Antibody mutations against malonate decarboxylase subunit delta

The antibody covers the exposed face of several strands, and the loops beside them, on malonate decarboxylase subunit delta from Acidocella. This surface mixes leucines with polar and charged side chains. All structures and binding effects here are estimates from computation and would have to be confirmed by experiment.

Target sequence: MEQFQIRIEPARPAPGGRRLASLGVNASGNLELLVERSLPPGEAVFDIATAATGFRDLWEAVISDLCARLPVGGLHFSINDGGARPDVVGLRLMQGAALMEQPA

Starting antibody: VH: QVQLQESGPGLVKPSETLSLTCTVSGGSVSGHFWSWIRQPPGKGLEWIGYIHKKLIPTYNPSLKSRVTISVDTAKNQFSLNLNSVTAADTAVYYCARALLIEIPGDDRINELAVWGQGTPVTVSS VL: DIVMTQSPLSLPVTPGEPASMSCRSSQSLEDDDGNNFLDWYLQKPGQSPQLLIYLASERFSGVSDRFSGSGSGTNFTLKISRVEAEDVGVYYCMQNYLLPRTFGPGTKVDIK

Co-folded model of the target and the binder:
Amino acid sequence: MEQFQIRIEPARPAPGGRRLASLGVNASGNLELLVERSLPPGEAVFDIATAATGFRDLWEAVISDLCARLPVGGLHFSINDGGARPDVVGLRLMQGAALMEQPA
Amino acid sequence: QVQLQESGPGLVKPSETLSLTCTVSGGSVSGHFWSWIRQPPGKGLEWIGYIHKKLIPTYNPSLKSRVTISVDTAKNQFSLNLNSVTAADTAVYYCARALLIEIPGDDRINELAVWGQGTPVTVSS
Amino acid sequence: DIVMTQSPLSLPVTPGEPASMSCRSSQSLEDDDGNNFLDWYLQKPGQSPQLLIYLASERFSGVSDRFSGSGSGTNFTLKISRVEAEDVGVYYCMQNYLLPRTFGPGTKVDIK
């Protein structure tokens, strides 16, 4: 079990009014995610707990790629990962950001 | 009715770790947001952080390097550890449940609706 | 951090009369949908805080309609239409807009 934080600054402000969303499950090959709109709009934070040790650089790459494509500024992501592969990670994070784009 | 009760030692020596537990009755610890708040003597309230399920807790940046919040689902409890305490950490410590309050059709607001009675902690030699 | 201030810090009251207190934030607590993320709490002597008002103006379940909240952006007001002896205590505002959550210094309401 490994824990670390990745901060993205600058980030484009995430649209929408939803303050909180959760999805997924902490199970083998999957992840559980909580997203909260609680940060200044120019930054995003990802707090990661993962069953797969030694992959911080991969998490940084996946998250950097996501943030280049999607406006996530203002969002705080809390992640409990059961060893999800990069494509599942990317999918869950995109799903979380999309939920936050909905109106309040 | 959900009730919260803080427990732990009332006296902690400087440089040691403050450890508190909040016992939840009348509800499950796994379904809500659980918070710690403190109030130094004669002063106002300071939010410490919260935890939801077993996700990584969110902490006040002023305390982040020293604080850990965790959940024990088997005991229906959540806890606070604060490392390397000083006299400035003397306070009454409260646990609280944040309730998701619906704003017409929206269950996404975290409000501190249920509080424990508070437990005084003194940091002294 | 969003800094919260309250005035007055001490508010002597007479039972049966109205009371009013204010809360200011160092930046707007209003989102794009017009919601204001400002809560009010009462801490009675010897007790833990209790939630009174959320979203600036919504009374929490079981709170007397003598309490009303108003305001938007950076300026908020809590009013008590007719003060009762049980209303004595310290009233705190708290912003629930950005992390960390921050409280004001409190308005202490006492009987004259």
């Amino acid at each position: 079990m490994e824990q670390f934080q990745i901060r993205i600054e600058p980030a484009r402000p995430a649209p929408g009014g939803r303050r909180l969303a959760s999805l997924g499950v902490n199970a083998s090959g999957n992840l559980e995610l909580l997203v909260e709109r609680s940060l200044p709009p120019g930054e995003a934070v990802f707090d990661i707990a993962t069953a797969a040790t030694g992959f911080r650089d991969l998490w940084e790459a996946v998250i950097s790629d996501l943030c280049a494509r999607l406006p996530v500024g203002g969002l705080h992501f809390s992640i409990n990962d059961g060893g999800a592969r990069p494509d599942v990670v990317g999918l869950r994070l995109m799903q979380g950001a999309a939920l936050m784009e909905q109106p309040a | 009715q959900v009730q919260l009760q803080e427990s732990g030692p009332g006296l902690v020596k400087p440089s040691e770790t403050l450890s508190l537990t909040c016992t939840v009755s009348g509800g499950s610890v796994s379904g809500h947001f659980w918070s710690w708040i403190r109030q130094p003597p004669g002063k106002g309230l300071e939010w410490i952080g919260y935890i939801h399920k077993k996700l990584i807790p969110t902490y006040n940046p002023s305390l982040k390097s020293r604080v850990t919040i965790s959940v024990d689902t088997a005991k229906n409890q959540f806890s606070l550890n604060l490392n390397s305490v000083t006299a400035a950490d003397t306070a009454v410590y409260y646990c609280a449940r944040a309730l998701l309050i619906e704003i017409p059709g929206d269950d996404r607001i975290n409000e501190l609706a249920v509080w424990g009675q508070g437990t005084p902690v003194t940091v002294s030699s | 951090d969003i800094v919260m201030t309250q005035s007055p810090l001490s508010l002597p009251v007479t039972p049966g009369e109205p009371a009013s207190m204010s809360c200011r934030s160092s930046q707007s607590l209003e989102d794009d949908d017009g919601n204001n993320f400002l809560d009010w709490y009462l801490q009675k002597p010897g007790q833990s805080p209790q939630l009174l008002i959320y979203l600036a103006s919504e009374r929490f379940s079981g709170v007397s309609d003598r309490f009303s909240g108003s305001g938007s952006g950076t300026n908020f007001t809590l009013k008590i239409s007719r003060v009762e002896a049980e209303d004595v205590g310290v009233y705190y505002c708290m912003q629930n807009y950005l992390l960390p959550r921050t409280f004001g210094p409190g308005t202490k309401v006492d009987i004259k």

Residues are numbered sequentially along each chain, not by an antibody scheme. Each round tests a mutation on the reference, meaning the best design so far, which at first is the starting antibody.

Round 1 tests heavy-chain F33H in CDR-H1, where the phenylalanine rests against target L20 and L34. The mutation is predicted to impair binding severely. The complex can no longer be placed with confidence, so the histidine's contacts are unknown. A smaller, more polar ring is probably a poor partner for two leucines.

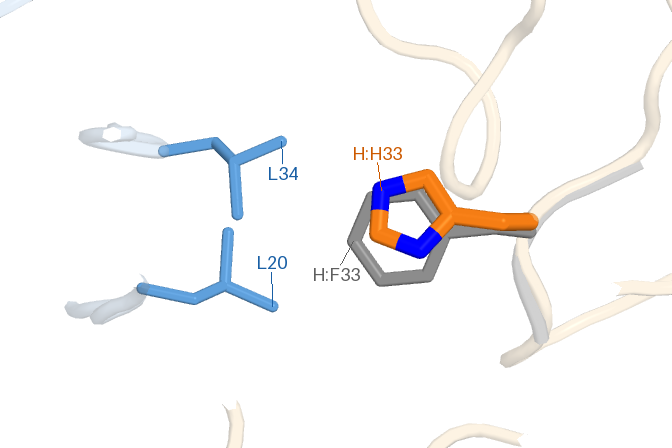
Heavy-chain F33H with target L20 and L34, showing the old side chain in gray, the new one in orange and target residues in blue. Throughout, dashed lines are the polar contacts of just the one model drawn; the text follows the consensus of the predictions, so the two can differ.

In round 2, heavy-chain R108F replaces a CDR-H3 arginine that lies near another positive charge, target R18. This is expected to hurt. The modelled arrangement becomes uncertain, and the contacts do not explain why removing an apparent repulsion should cost anything.

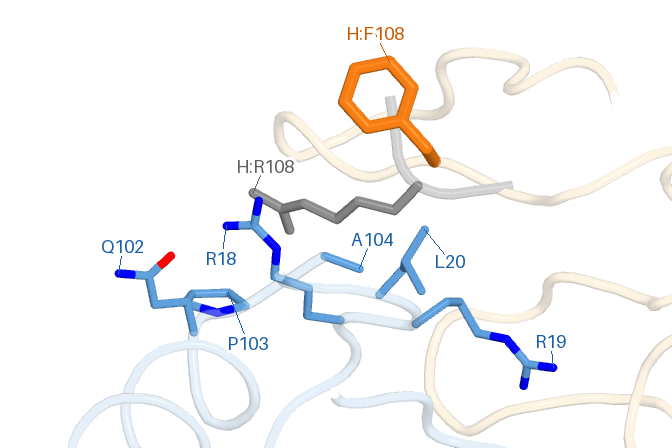
Heavy-chain R108F with target R18, R19, L20, Q102, P103 and A104.

Round 3 makes light-chain R101Y in CDR-L3, where the arginine forms a salt bridge with target E36. The change is predicted to impair binding, and no reliable pose emerges. Tyrosine cannot supply the positive charge, which may account for the loss.

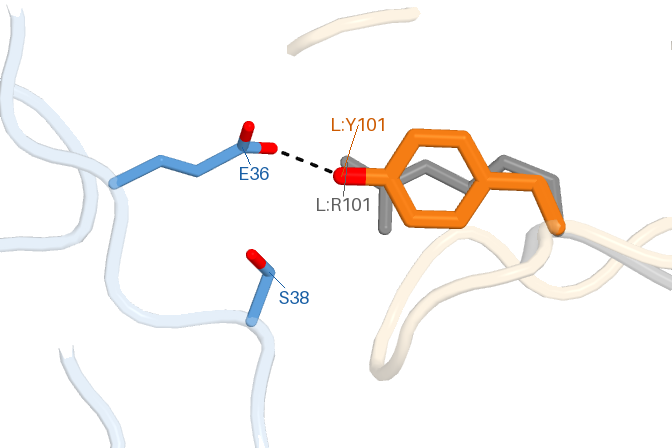
Light-chain R101Y with target E36 and S38.

Heavy-chain L100V, in round 4, shortens a CDR-H3 leucine that only grazes target L20. It is expected to hurt. The valine keeps no consistent contact with the target. Lost reach is one possible reason, and another is that branching near the backbone disturbs the loop.

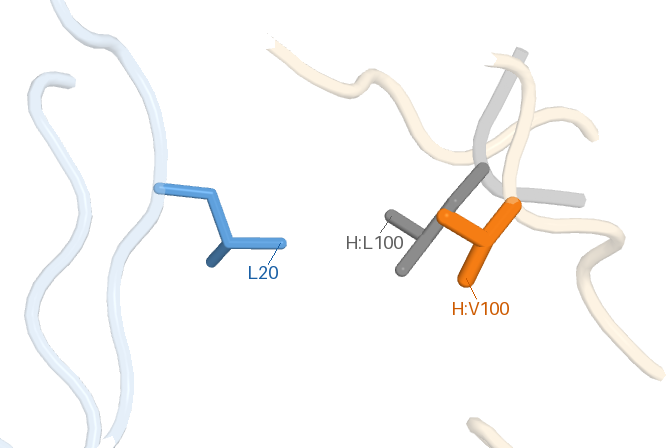
Heavy-chain L100V with target L20.

Round 5 moves to CDR-H2 with heavy-chain H52N, replacing a histidine that lies against target L34. The mutation is predicted to improve binding greatly and becomes the reference. The asparagine keeps the L34 contact and adds hydrogen bonds to target E36 and S78. Its compact amide, able to both donate and accept, seems to suit this polar spot beside the leucine.

The pose also shifts, so those bonds may not be the whole explanation. Heavy-chain F33, K53 and K54 gain contacts with target E36, L34 and E32, respectively. Heavy-chain K53 gives up a salt bridge to target E32, while heavy-chain L55 and I56 lose contact with target N80 and I48, respectively.

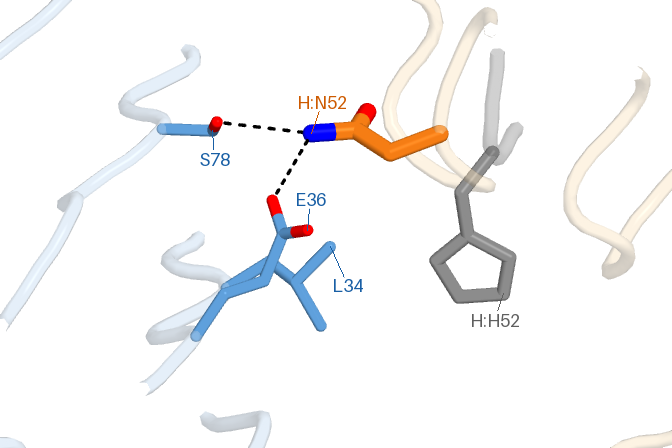
Heavy-chain H52N with target L34, E36 and S78.

Round 6 tries heavy-chain Y50D at a CDR-H2 tyrosine that hydrogen-bonds to target E36. The change is expected to hurt badly, and it leaves the binding geometry unresolved. Aspartate is much shorter and would bring a negative charge toward the glutamate, probably replacing a bond with repulsion.

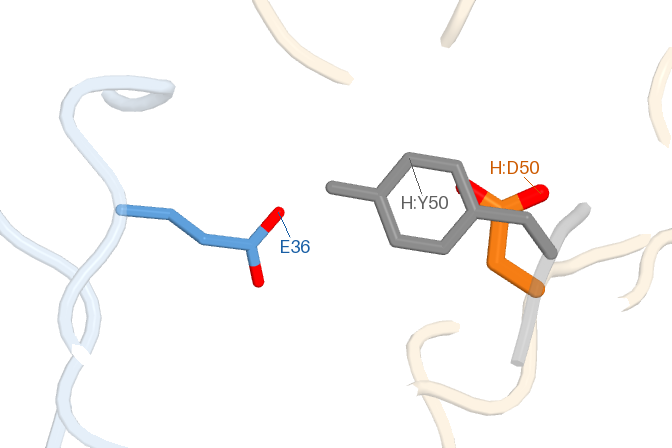
Heavy-chain Y50D with target E36.

In round 7, light-chain D33L alters a CDR-L1 aspartate in marginal contact with target G17, P103 and A104. Predicted binding is essentially unchanged, and the reference stands. The leucine settles against target A104, while light-chain Y97 loses its packing with target R19. The gain and loss may offset each other.

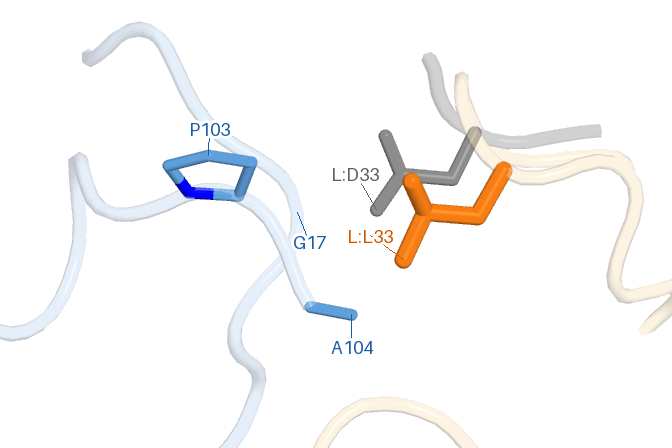
Light-chain D33L with target G17, P103 and A104.

Round 8 tests light-chain F37E, also in CDR-L1, where the ring lies against target R19. This is expected neither to help nor to hurt, and it is not kept. The glutamate preserves the contact and adds a salt bridge to R19. Light-chain D32 and D33 pick up target G16 and G17, but light-chain Y97 again loses its packing. Competition from water may leave the new charge pair worth little.

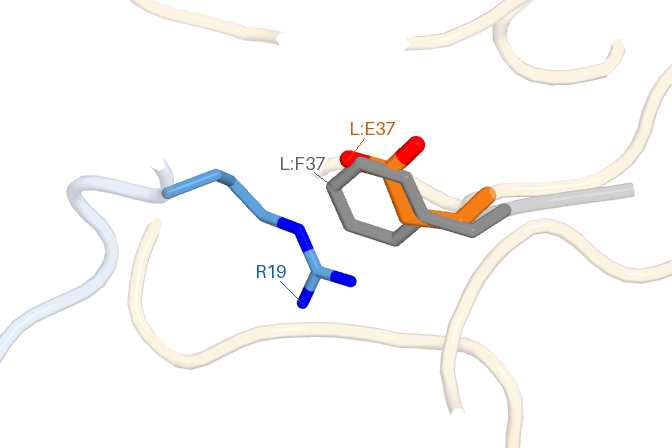
Light-chain F37E with target R19.

Heavy-chain K54A is the mutation in round 9. This CDR-H2 lysine contacts target E32 and L34, forms a salt bridge with E32, and hydrogen-bonds through the backbone to target N80. The mutation is predicted to improve binding and joins H52N in the reference. Alanine retains the L34 contact and the backbone bond, losing only the interactions with E32. The salt bridge may not repay the cost of immobilizing a long lysine and stripping away its water.

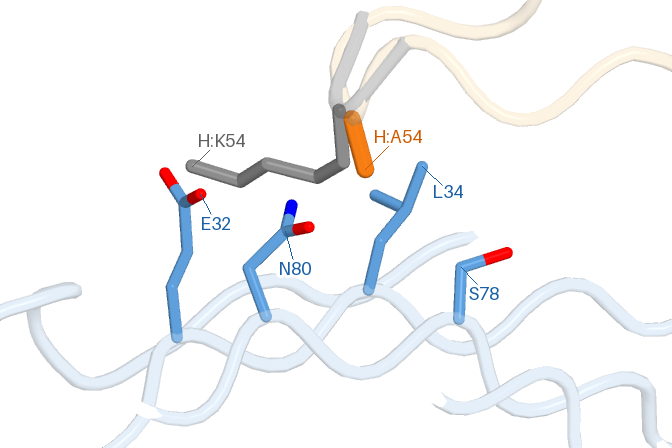
Heavy-chain K54A with target E32, L34, S78 and N80.

Round 10 makes heavy-chain D106L in CDR-H3, where the aspartate brushes target R18 and A104. This is expected to hurt. The leucine makes only glancing contact with target G17 and A104, so it probably finds too little hydrophobic surface to justify losing an acid near an arginine.

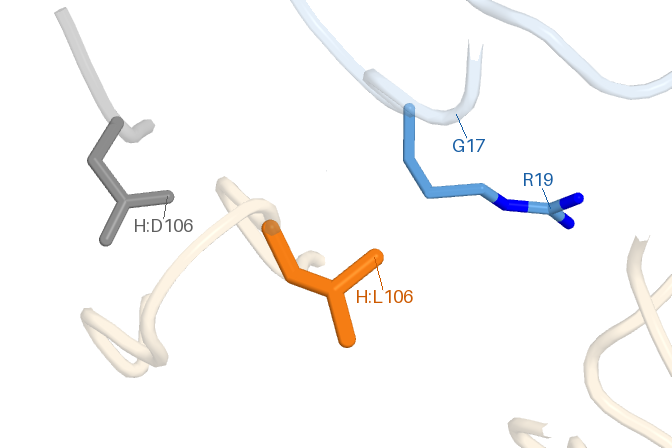
Heavy-chain D106L with target G17 and R19, the old binder overlaid on the new pose.

Round 11 returns to the tyrosine bonded to target E36, with heavy-chain Y50W. The mutation is predicted to impair binding. Tryptophan hardly reaches E36, and the hydrogen bond is gone. Together with the aspartate result, this suggests that the position needs a donor placed where tyrosine holds its hydroxyl.

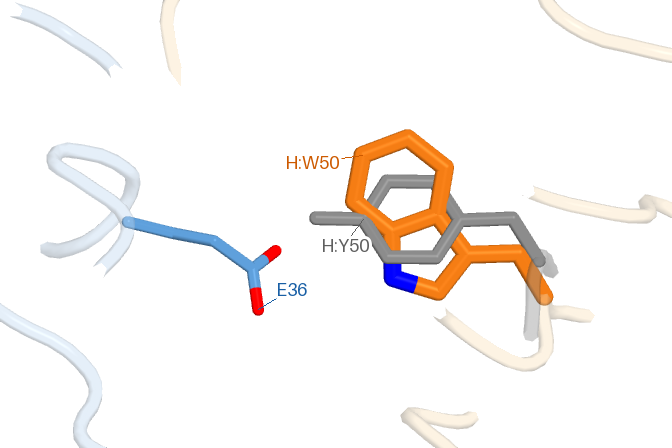
Heavy-chain Y50W with target E36.

In round 12, light-chain Y97F removes the hydroxyl from a CDR-L3 residue that lies against target R19 and makes a backbone hydrogen bond to it. Little change in binding is predicted, so the reference keeps its tyrosine. Phenylalanine preserves both interactions, which suggests the hydroxyl is dispensable.

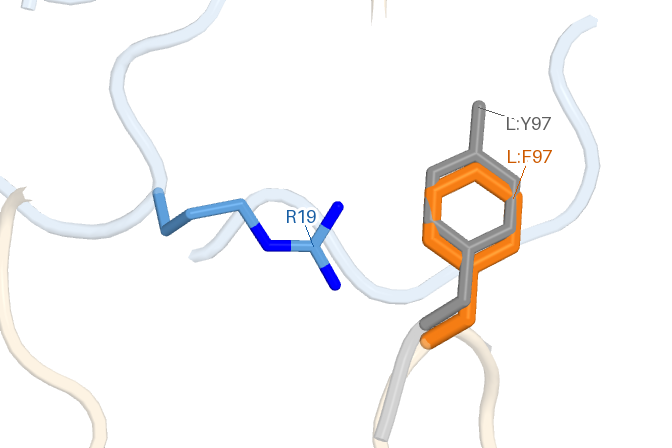
Light-chain Y97F with target R19.

Round 13 tries light-chain F37Y, adding a hydroxyl to the other ring beside target R19. Binding is expected to stay about the same, and the mutation is set aside. Tyrosine makes the same contact with no new bond. The position appears tolerant, since phenylalanine, tyrosine and glutamate all reach R19 and fare similarly.

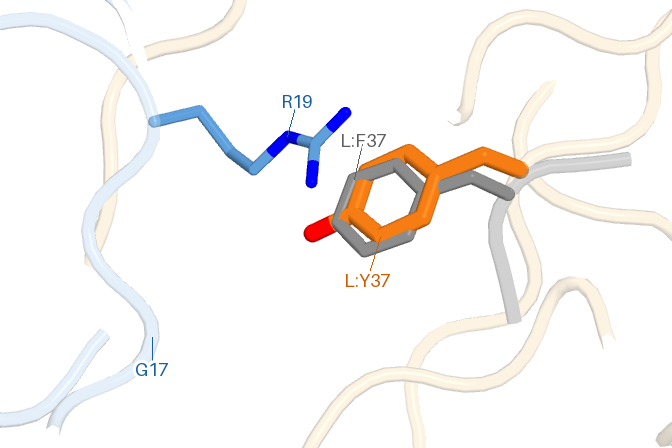
Light-chain F37Y with target G17 and R19.

Round 14 tests heavy-chain F33L, at the phenylalanine that now touches target L20, L34 and E36. A large impairment of binding is predicted. The leucine has no stable hold on the target. Heavy-chain N52 loses its hydrogen bond to target E36, and light-chain D33 loses one to the backbone of target A104. Heavy-chain I56 gains contact with target A49 and light-chain R101 gains a salt bridge to target E36, evidently without compensating. Since histidine also does badly here, the site seems to need a ring that is both broad and nonpolar.

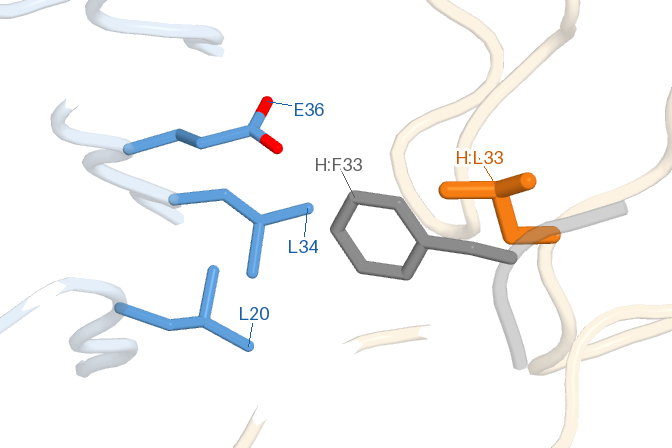
Heavy-chain F33L with target L20, L34 and E36.

In round 15, heavy-chain I56F enlarges a CDR-H2 residue resting on target D47 and S78. The mutation is expected to help and enters the reference. Phenylalanine keeps both contacts and extends to target Q3, I48, A49, I79 and N80, while light-chain D33 gains packing against target A104. The flat ring probably covers these neighboring strands more fully than the branched isoleucine can.

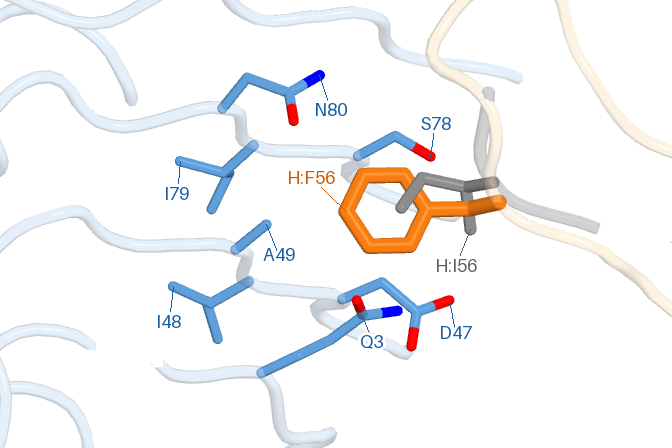
Heavy-chain I56F with target Q3, D47, I48, A49, S78, I79 and N80.

Round 16 makes heavy-chain G105D at a CDR-H3 glycine that skims target R18 and P103. It is predicted to leave binding much as it was and is not adopted. The residue gains a backbone hydrogen bond to R18 but no salt bridge, so the added charge appears to go unused.

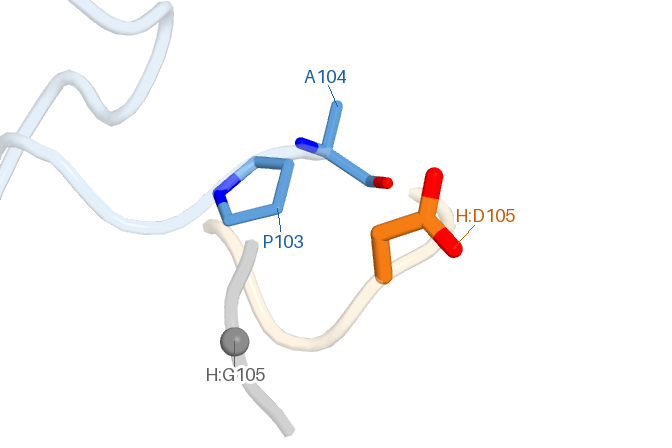
Heavy-chain G105D with target P103 and A104, the old binder overlaid on the new pose.

The best design overall carries heavy-chain H52N+K54A+I56F and an unchanged light chain. It is predicted to bind far better than the starting antibody, with a confidently modelled interface.

Final antibody: VH: QVQLQESGPGLVKPSETLSLTCTVSGGSVSGHFWSWIRQPPGKGLEWIGYINKALFPTYNPSLKSRVTISVDTAKNQFSLNLNSVTAADTAVYYCARALLIEIPGDDRINELAVWGQGTPVTVSS VL: DIVMTQSPLSLPVTPGEPASMSCRSSQSLEDDDGNNFLDWYLQKPGQSPQLLIYLASERFSGVSDRFSGSGSGTNFTLKISRVEAEDVGVYYCMQNYLLPRTFGPGTKVDIK

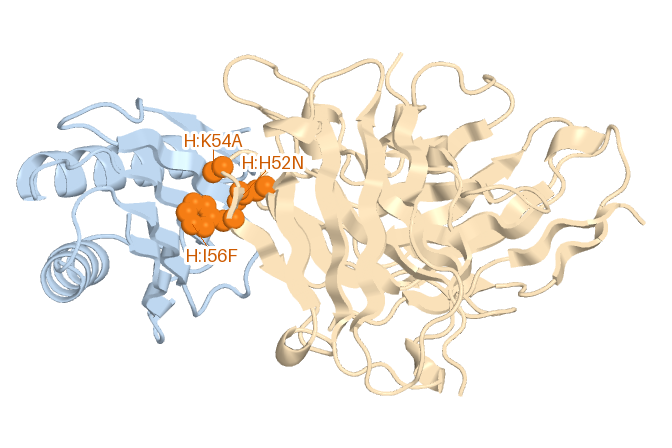
The whole final complex, with the target in pale blue, the antibody in pale orange and the side chains that differ from the start as orange spheres.

The predictions favor a binder anchored on the target's strands by heavy-chain CDR-H1 and CDR-H2. They favor phenylalanine at heavy-chain 33 over target L20 and L34, and tyrosine at 50 donating a hydrogen bond to target E36. They also favor a small amide at heavy-chain 52 linking target E36 and S78, a small side chain at 54 that preserves the backbone bond to target N80, and a broad aromatic ring at 56 across target D47 to A49 and S78 to N80.

Around the target's R18 and R19 loop, the predictions tolerate several changes at light-chain 33, 37 and 97 and heavy-chain 105, but reward none. They argue against shrinking heavy-chain F33 or L100, against an acid or a bulkier ring at heavy-chain 50, and against trading heavy-chain D106 or R108 for hydrophobic residues. Light-chain R101 is also preferred to tyrosine, although the final model shows it near the like charge of target R19 and without its original salt bridge. On this surface, the predictions favor close fit and well-placed hydrogen bonds over additional charge pairs.